Nanobody variants against a Photobacterium DUF3630 protein

The target is a DUF3630 domain-containing protein from Photobacterium, possibly one domain of it. The site is a stretch of β-strands with neighboring helices and loops.

Target sequence: MLVEQRNFTLCGNQQGNACVRVIPTGKLEVIIADDESLCEAEFSQLWFNKAGMKTLLVCREQEQVCWQLDLTNKDAKELECLIESAQEEFEILMRAL

Starting nanobody: EVQLVESGGGVVQPGRSLRLSCAASGFSIRNFSMHWVRQAPGKGLEWIGNIFFDGSTDYNPSLKSLVTISRDDSTNTLYLQMNSLRAEDTAIYYCAREEGTGVFSEEPIYYWGKGTLVTVSS

Structure prediction before any mutation:
């Protein structure tokens, strides 16, 4: 299983770059370049909220926001596709075992 | 607990203006895209518009000249201003919090308020 990695330029109020890793077992890892802190989420904690020219990727635990990324609509769509592909690939593998 | 409670509905004469309120609790409305939606008797849901995280708004083109959406973050309240009301504006008006599109869903999911009835009658 491949770990897909992308660098995204954040927009809106967040400015800067984020390194995003899609872990095939169902996890997202995010490192914001200037802060170098690691943010994590299970895929089930992720929500995409479109706001005009941008999309907020929000990690929630219950009703509380843990962290968010302000992405362009294009980058958010790319990330959504990577996550969907990773989830599908993992499900196929688990059924073959 | 998350709650959305609409108020300000009632009977109003044609040509008048009305402002609806949606009191939110259990979350901050500035962190979500908030929507107004209405349902006239015997009709489907009609989207009125929304206010985004940054305070910008988007409206149903057919209603844009008649409505204004705003919010007050300090009171955690969403507003819908409606002008030049007509009999066809009679409906139950709902506010909704956009939960967003989850990784496993194809469509955005919404948390809905109870609704408030507006009747435009002479």
């Amino acid at each position: 299983m491949l770990v897909e990695q992308r660098n995204f330029t954040l927009c809106g109020n967040q400015q800067g770059n984020a390194c995003v890793r899609v872990i095939p077992t169902g996890k997202l890892e995010v490192i914001i370049a200037d802060d170098e802190s690691l943010c994590e989420a299970e895929f089930s904690q992720l929500w995409f909220n479109k706001a005009g020219m941008k999309t907020l990727l929000v990690c929630r635990e219950q009703e509380q926001v843990c962290w968010q990324l302000d992405l362009t609509n294009k980058d958010a769509k790319e990330l959504e596709c990577l996550i969907e592909s990773a989830q599908e690939e993992f499900e196929i593998l688990m059924r073959a075992l | 607990e998350v709650q959305l409670v609409e108020s300000g509905g009632g009977v109003v004469q044609p040509g008048r203006s009305l402002r609806l309120s949606c009191a939110a609790s259990g979350f901050s409305i500035r962190n979500f895209s908030m929507h107004w939606v209405r349902q006239a008797p015997g009709k489907g849901l009609e989207w009125i518009g929304n206010i985004f995280f940054d305070g910008s708004t988007d409206y149903n083109p057919s209603l844009k000249s008649l409505v204004t959406i705003s919010r007050d973050d300090s009171t955690n309240t969403l507003y819908l201003q409606m002008n030049s009301l007509r009999a066809e504006d009679t409906a139950i008006y709902y506010c909704a919090r956009e939960e967003g599109t989850g990784v496993f869903s194809e469509e955005p999911i919404y948390y809905w308020g109870k609704g408030t009835l507006v009747t435009v009658s002479s």

All structures and outcomes here are computed predictions, with no measurements behind them. Numbering runs sequentially along each chain, not by an antibody scheme. Every trial mutates the working design, meaning the best nanobody so far.

1. F53Y adds a hydroxyl to a CDR2 ring that rests on target L56. What is the consequence for binding? Prediction: Probably reduced binding, so F53 stays. The variant cannot be placed reliably on the target. A hydroxyl may be unwelcome on this nonpolar patch.

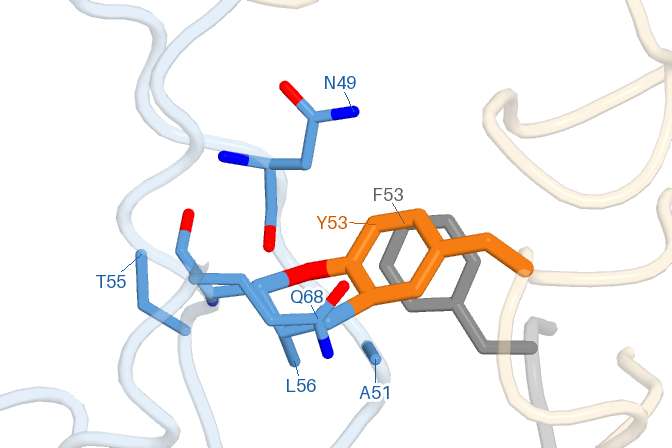
F53Y near target N49, A51, L56 and Q68, with the old side chain gray, the new one orange and target residues blue. These views use one predicted model apiece and draw its polar contacts as dashes; the description keeps to bonds found in a majority of the models.

2. G100E and F104Y alter CDR3, where G100 grazes target W47, F48 and N49, and F104 lies against target F43, S44 and Q87. Does the pair improve, impair or maintain binding? Prediction: It likely impairs binding severely, and is dropped. No dependable complex emerges. Glutamate may not fit in glycine's space, though either mutation could be responsible.

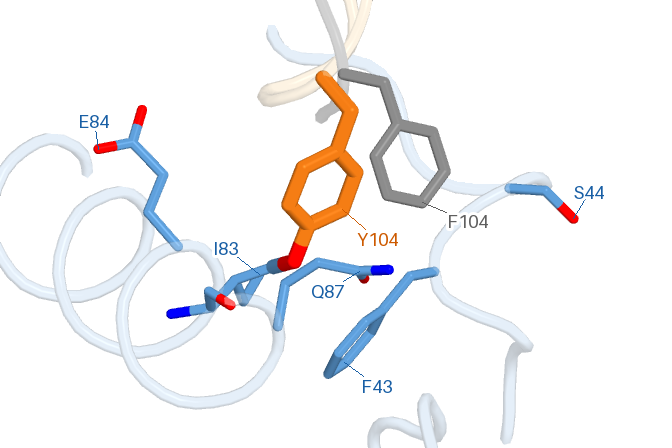
F104Y beside target F43, S44, I83 and Q87.

3. E98D shortens a CDR3 acid that just brushes target N49. Should it be avoided? Prediction: No, it boosts binding and joins the working design. D98 lightly touches target N49 and R60, too small a difference to explain the gain.

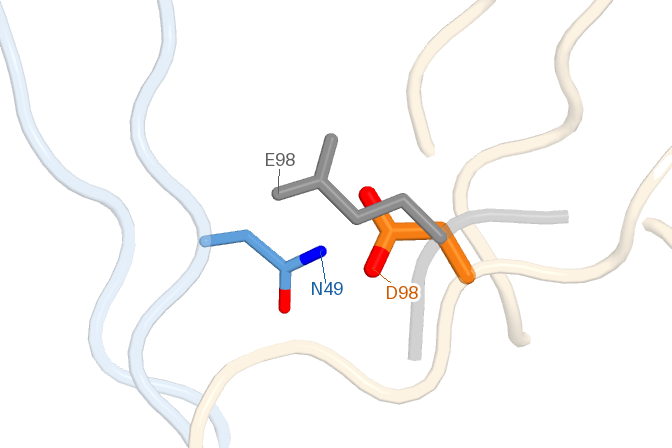
E98D next to target N49.

4. Suppose E99R reverses the charge of a residue that leans on target W47 and hydrogen-bonds through its backbone to target R60. Would the nanobody become a poorer binder? Prediction: Yes, a far poorer one, so E99 stays. No convincing bound arrangement appears. Arginine may be too long here, or repelled by target R60.

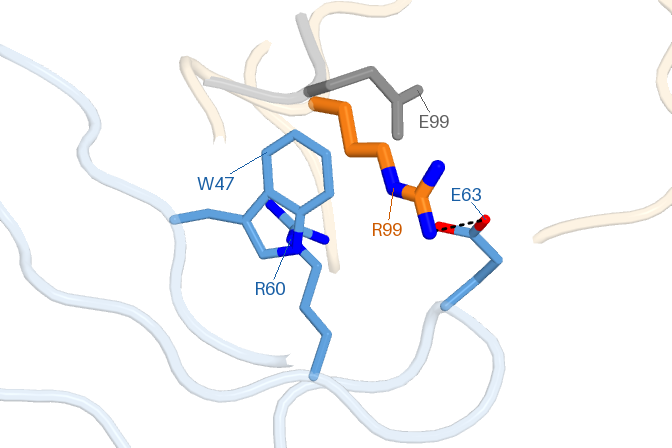
E99R among target W47, R60 and E63.

5. R97Y replaces the CDR3 arginine that forms a salt bridge with target E63. What happens to binding? Prediction: It deteriorates sharply, and R97 is retained. The variant's placement is uncertain, plausibly because neutral tyrosine cannot supply the charge pairing.

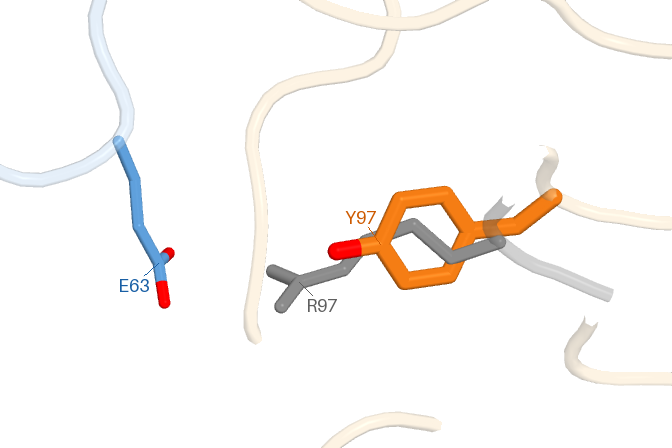
R97Y near target E63.

6. E99D shortens the residue contacting target W47 and R60, while Y110I changes one with no lasting target contact. What is the net effect? Prediction: A gain in binding, and both are carried forward. D99 preserves the packing and backbone hydrogen bond, I110 still lacks a steady partner, and binder N31 now meets target E63. The shorter acid may fit better, but neither mutation is tested alone.

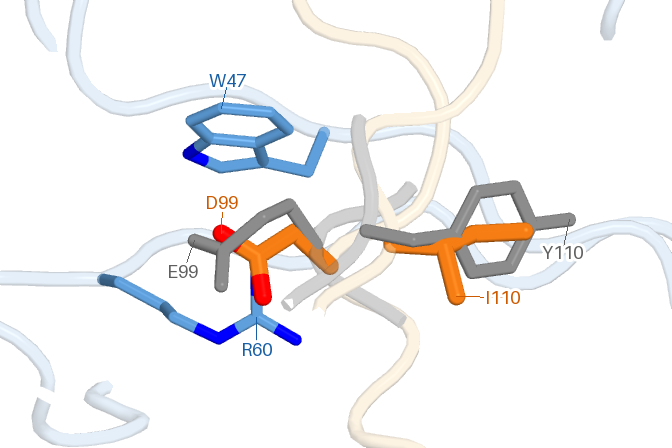
E99D and Y110I, with target W47 and R60.

7. D99E restores the longer acid beside target W47 and R60, and G102P replaces a glycine skimming target L46 and W47. How does binding respond? Prediction: Reduced binding, so neither is kept. E99 holds the same contacts and P102 presses on target W47. Binder V103 trades target F43 and I83 for F48, while binder F104 trades target S44 for I83 and E84. Proline's rigidity may distort the loop, though the longer acid could also contribute.

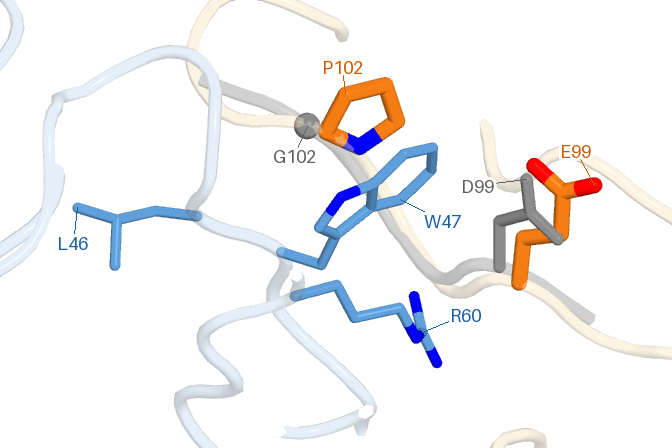
D99E and G102P beside target L46, W47 and R60.

8. F104G removes the ring lying against target F43, S44 and Q87. Is binding improved, impaired or maintained? Prediction: Likely improved, and G104 enters the working design. It only grazes target Q87. Binder N31 also loses target E63, and binder V103 loses a backbone hydrogen bond to target L46. These losses do not explain the gain; perhaps glycine lets the loop relax.

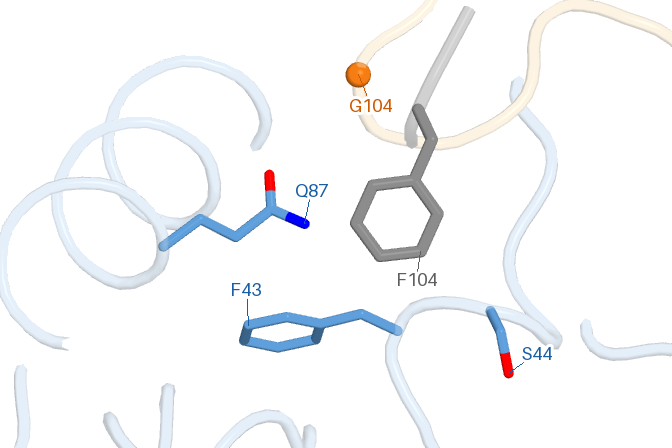
F104G near target F43, S44 and Q87.

9. V103I enlarges a side chain nestled against target F43, L46 and I83, and G104E adds an acid where glycine brushes target Q87. Should this pair be avoided? Prediction: Not necessarily; it is about neutral, and the working design stands. I103 adds target F48 to its contacts, while E104 finds no steady partner. Both appear tolerated, unless their effects cancel.

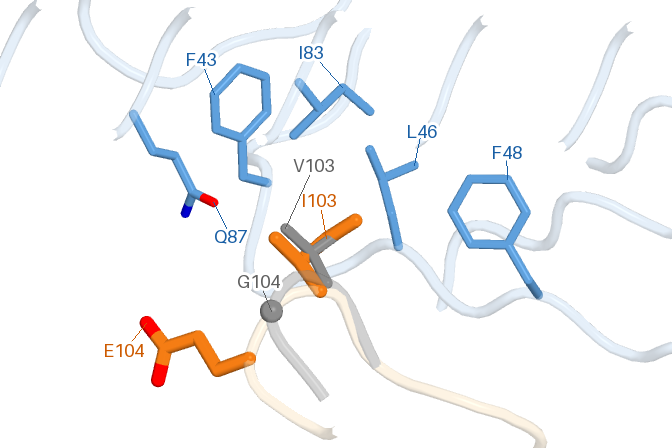
V103I and G104E with target F43, L46, F48, I83 and Q87.

10. Suppose G100Y puts a ring where glycine skims target W47, F48 and N49. Would this be a poorer binder? Prediction: Yes, much poorer, so G100 remains. No trustworthy complex results. Together with trial 2, this suggests that the loop needs glycine's small size or backbone freedom here.

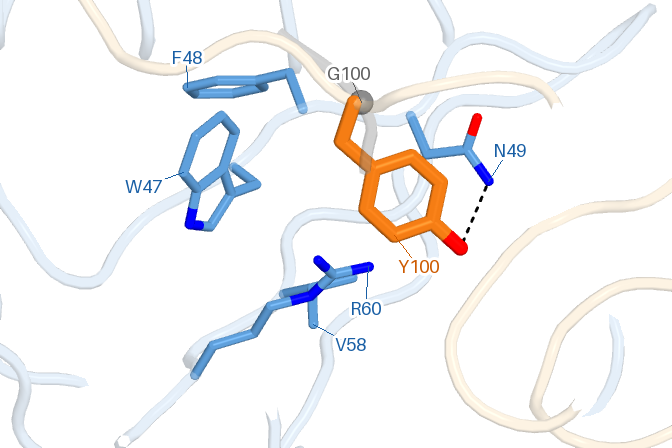
G100Y among target W47, F48, N49, V58 and R60.

11. S105G trims a CDR3 serine that has no persistent target contact. What happens to binding? Prediction: It probably stays level, and S105 is retained. G105 likewise has no regular partner, although binder N31 regains target E63. This side chain seems to matter little.

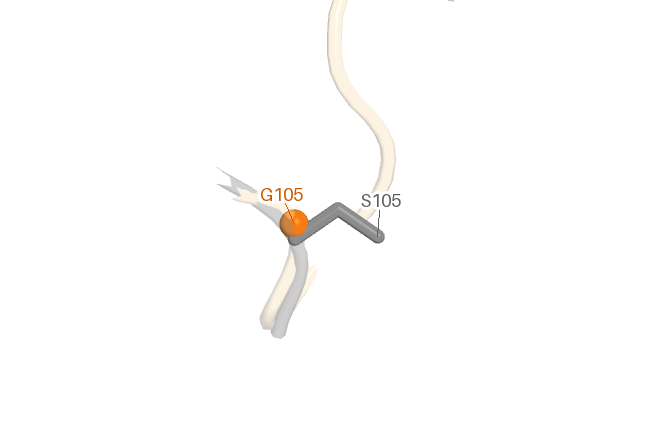
S105G, with no target residue close enough to draw.

12. D54P, D98N and T101S come together. Binder D54 hydrogen-bonds to target N13, D98 grazes target N49 and R60, and T101 pairs backbones with target F48. What is the net effect? Prediction: A loss in binding, so none is kept. P54 has no steady contact, the N98 backbone bonds to target N49, and S101 preserves the pairing. Binder F52 shifts from target A51 to V58, and binder F53 loses target L56 and V58. Disturbed CDR2 packing may be the cause, but no mutation is isolated.

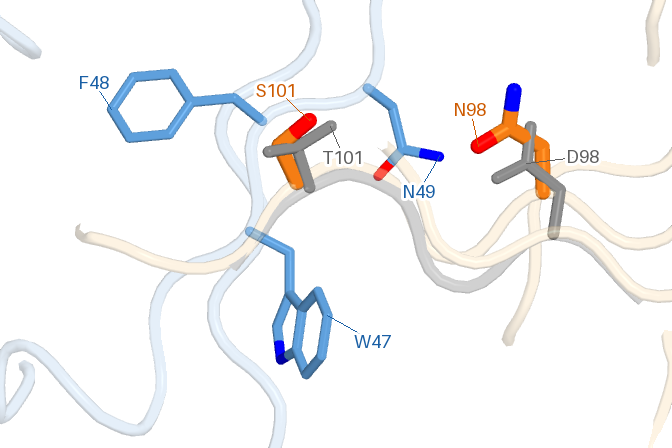
T101S and D98N beside target W47, F48 and N49.

13. D54N neutralizes the acid that hydrogen-bonds to target N13. What is the consequence for binding? Prediction: Essentially unaltered binding, and D54 stays. N54 merely brushes target Q68, while binder F53 gains target Q68 and binder N31 gains target E63. The lost hydrogen bond seems dispensable, or is compensated.

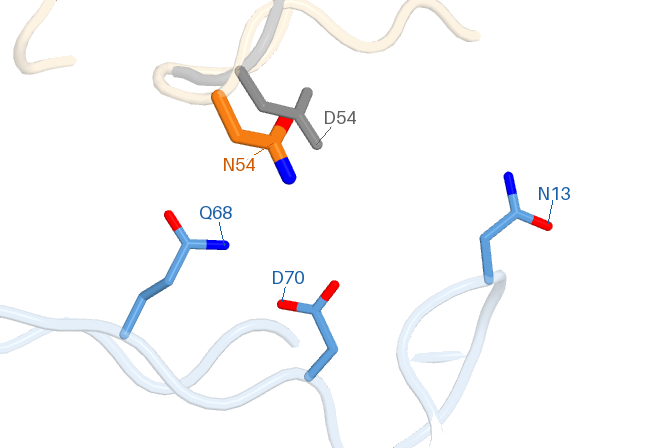
D54N near target N13, Q68 and D70.

14. F53M, R97G and V103I alter, respectively, the ring on target N49, L56 and V58, the salt bridge to target E63, and the valine against target F43, L46 and I83. Do they improve, impair or maintain binding? Prediction: They likely impair it greatly, and are discarded. The complex cannot be modelled with confidence. Trials 1, 5 and 9 cast more suspicion on R97G and F53M than on V103I.

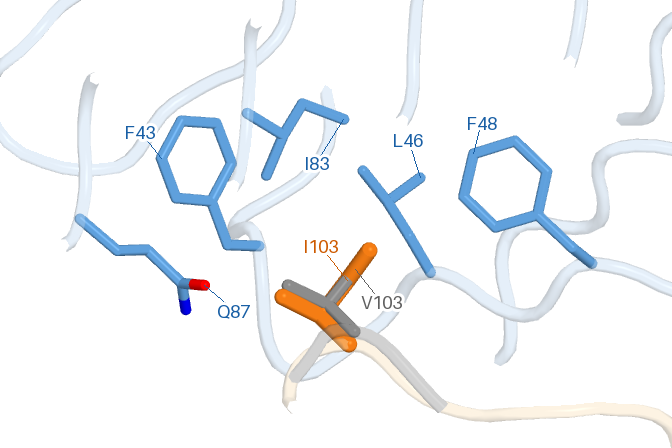
V103I among target F43, L46, F48 and I83.

15. S33I changes a CDR1 serine grazing target N49, D99A trims the acid at target W47 and R60, and G102K replaces the glycine skimming target L46 and W47. Should this trio be avoided? Prediction: No, it boosts binding, and all three are adopted. I33 sits against target N49, and K102 against target S44 and W47. A99 keeps the packing and backbone bond, which need no acid. Binder D98 now hydrogen-bonds to target N49, binder N31 and F53 gain target E63 and Q68 respectively, and binder V103 leaves target F43 and I83. Fuller packing along the strands may explain the shared gain.

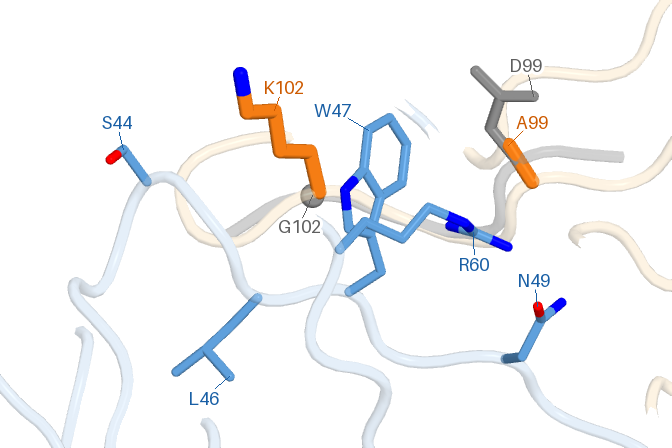
D99A and G102K with target S44, W47, N49 and R60.

16. Suppose F53L replaces the ring covering target L56, V58, V65 and Q68, and G100E the glycine brushing target W47, F48 and N49. Would binding be poorer? Prediction: Yes, far poorer, and neither is kept. No reliable placement is found. Crowding at position 100 would fit trials 2 and 10, though losing the ring may add to it.

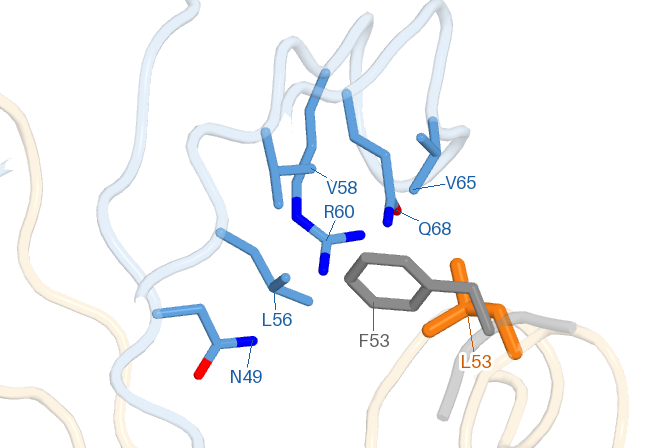
F53L beside target L56, V58, V65 and Q68.

17. K102W replaces the lysine on target S44 and W47. V103M replaces the valine that touches target L46 and F48 and pairs backbones with that leucine. What happens to binding? Prediction: It deteriorates greatly, and the working design stands. W102 keeps both partners and hydrogen-bonds to the target S44 backbone. M103 contacts target F48 and I83 but loses L46, and binder N31 loses target E63. The added bulk may pry the loop from the strand.

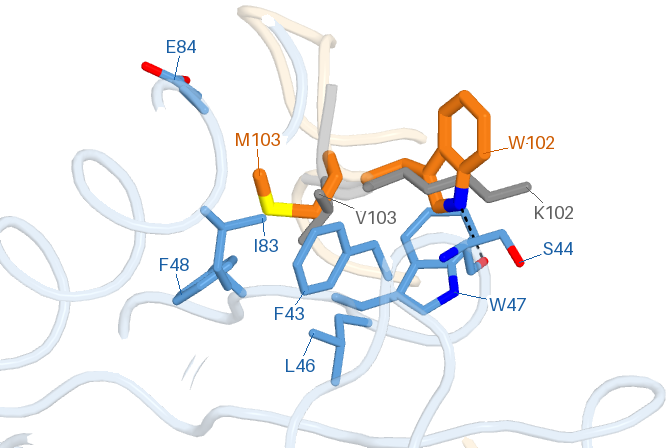
V103M and K102W among target S44, L46, W47, F48 and I83.

The best design comes from trial 15 and is predicted to bind far better than the start. Relative to the start, it carries S33I, E98D, E99A, G102K, F104G and Y110I.

Final sequence: EVQLVESGGGVVQPGRSLRLSCAASGFSIRNFIMHWVRQAPGKGLEWIGNIFFDGSTDYNPSLKSLVTISRDDSTNTLYLQMNSLRAEDTAIYYCARDAGTKVGSEEPIIYWGKGTLVTVSS

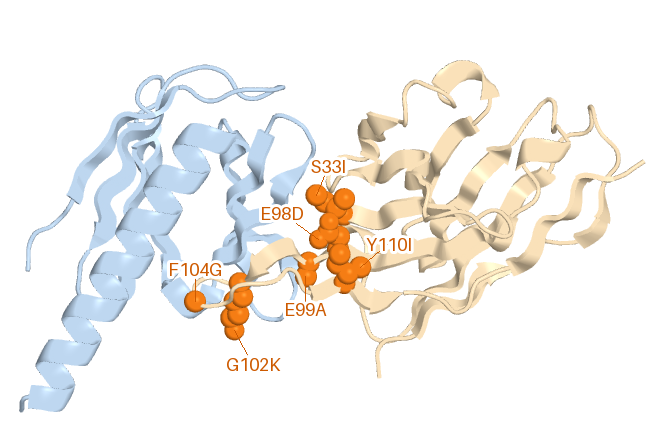
The final complex, with the target pale blue, the binder pale orange and side chains that differ from the start as orange spheres.

What does this target want? The predictions favor a CDR3 held by backbone hydrogen bonds, from binder A99, T101 and V103 to target R60, F48 and L46 respectively. They favor arginine at 97, aspartate at 98, a short side chain at 99, glycine at 100 and a branched nonpolar residue at 103, with no ring needed at 104. Binder A99, K102 and I109 gather around target W47. Binder F52 and F53 cover the nonpolar patch at target A51, L56 and V58, while binder N31, F32 and I33 engage target N49, R60 and E63 to V65. Support for I33, A99, K102 and I110 comes only from combinations.

The predictions argue against large side chains at 100, arginine at 99 and losing R97. Less certainly, they also disfavor replacing F53, proline at 54 or 102, and enlarging 102 and 103 together.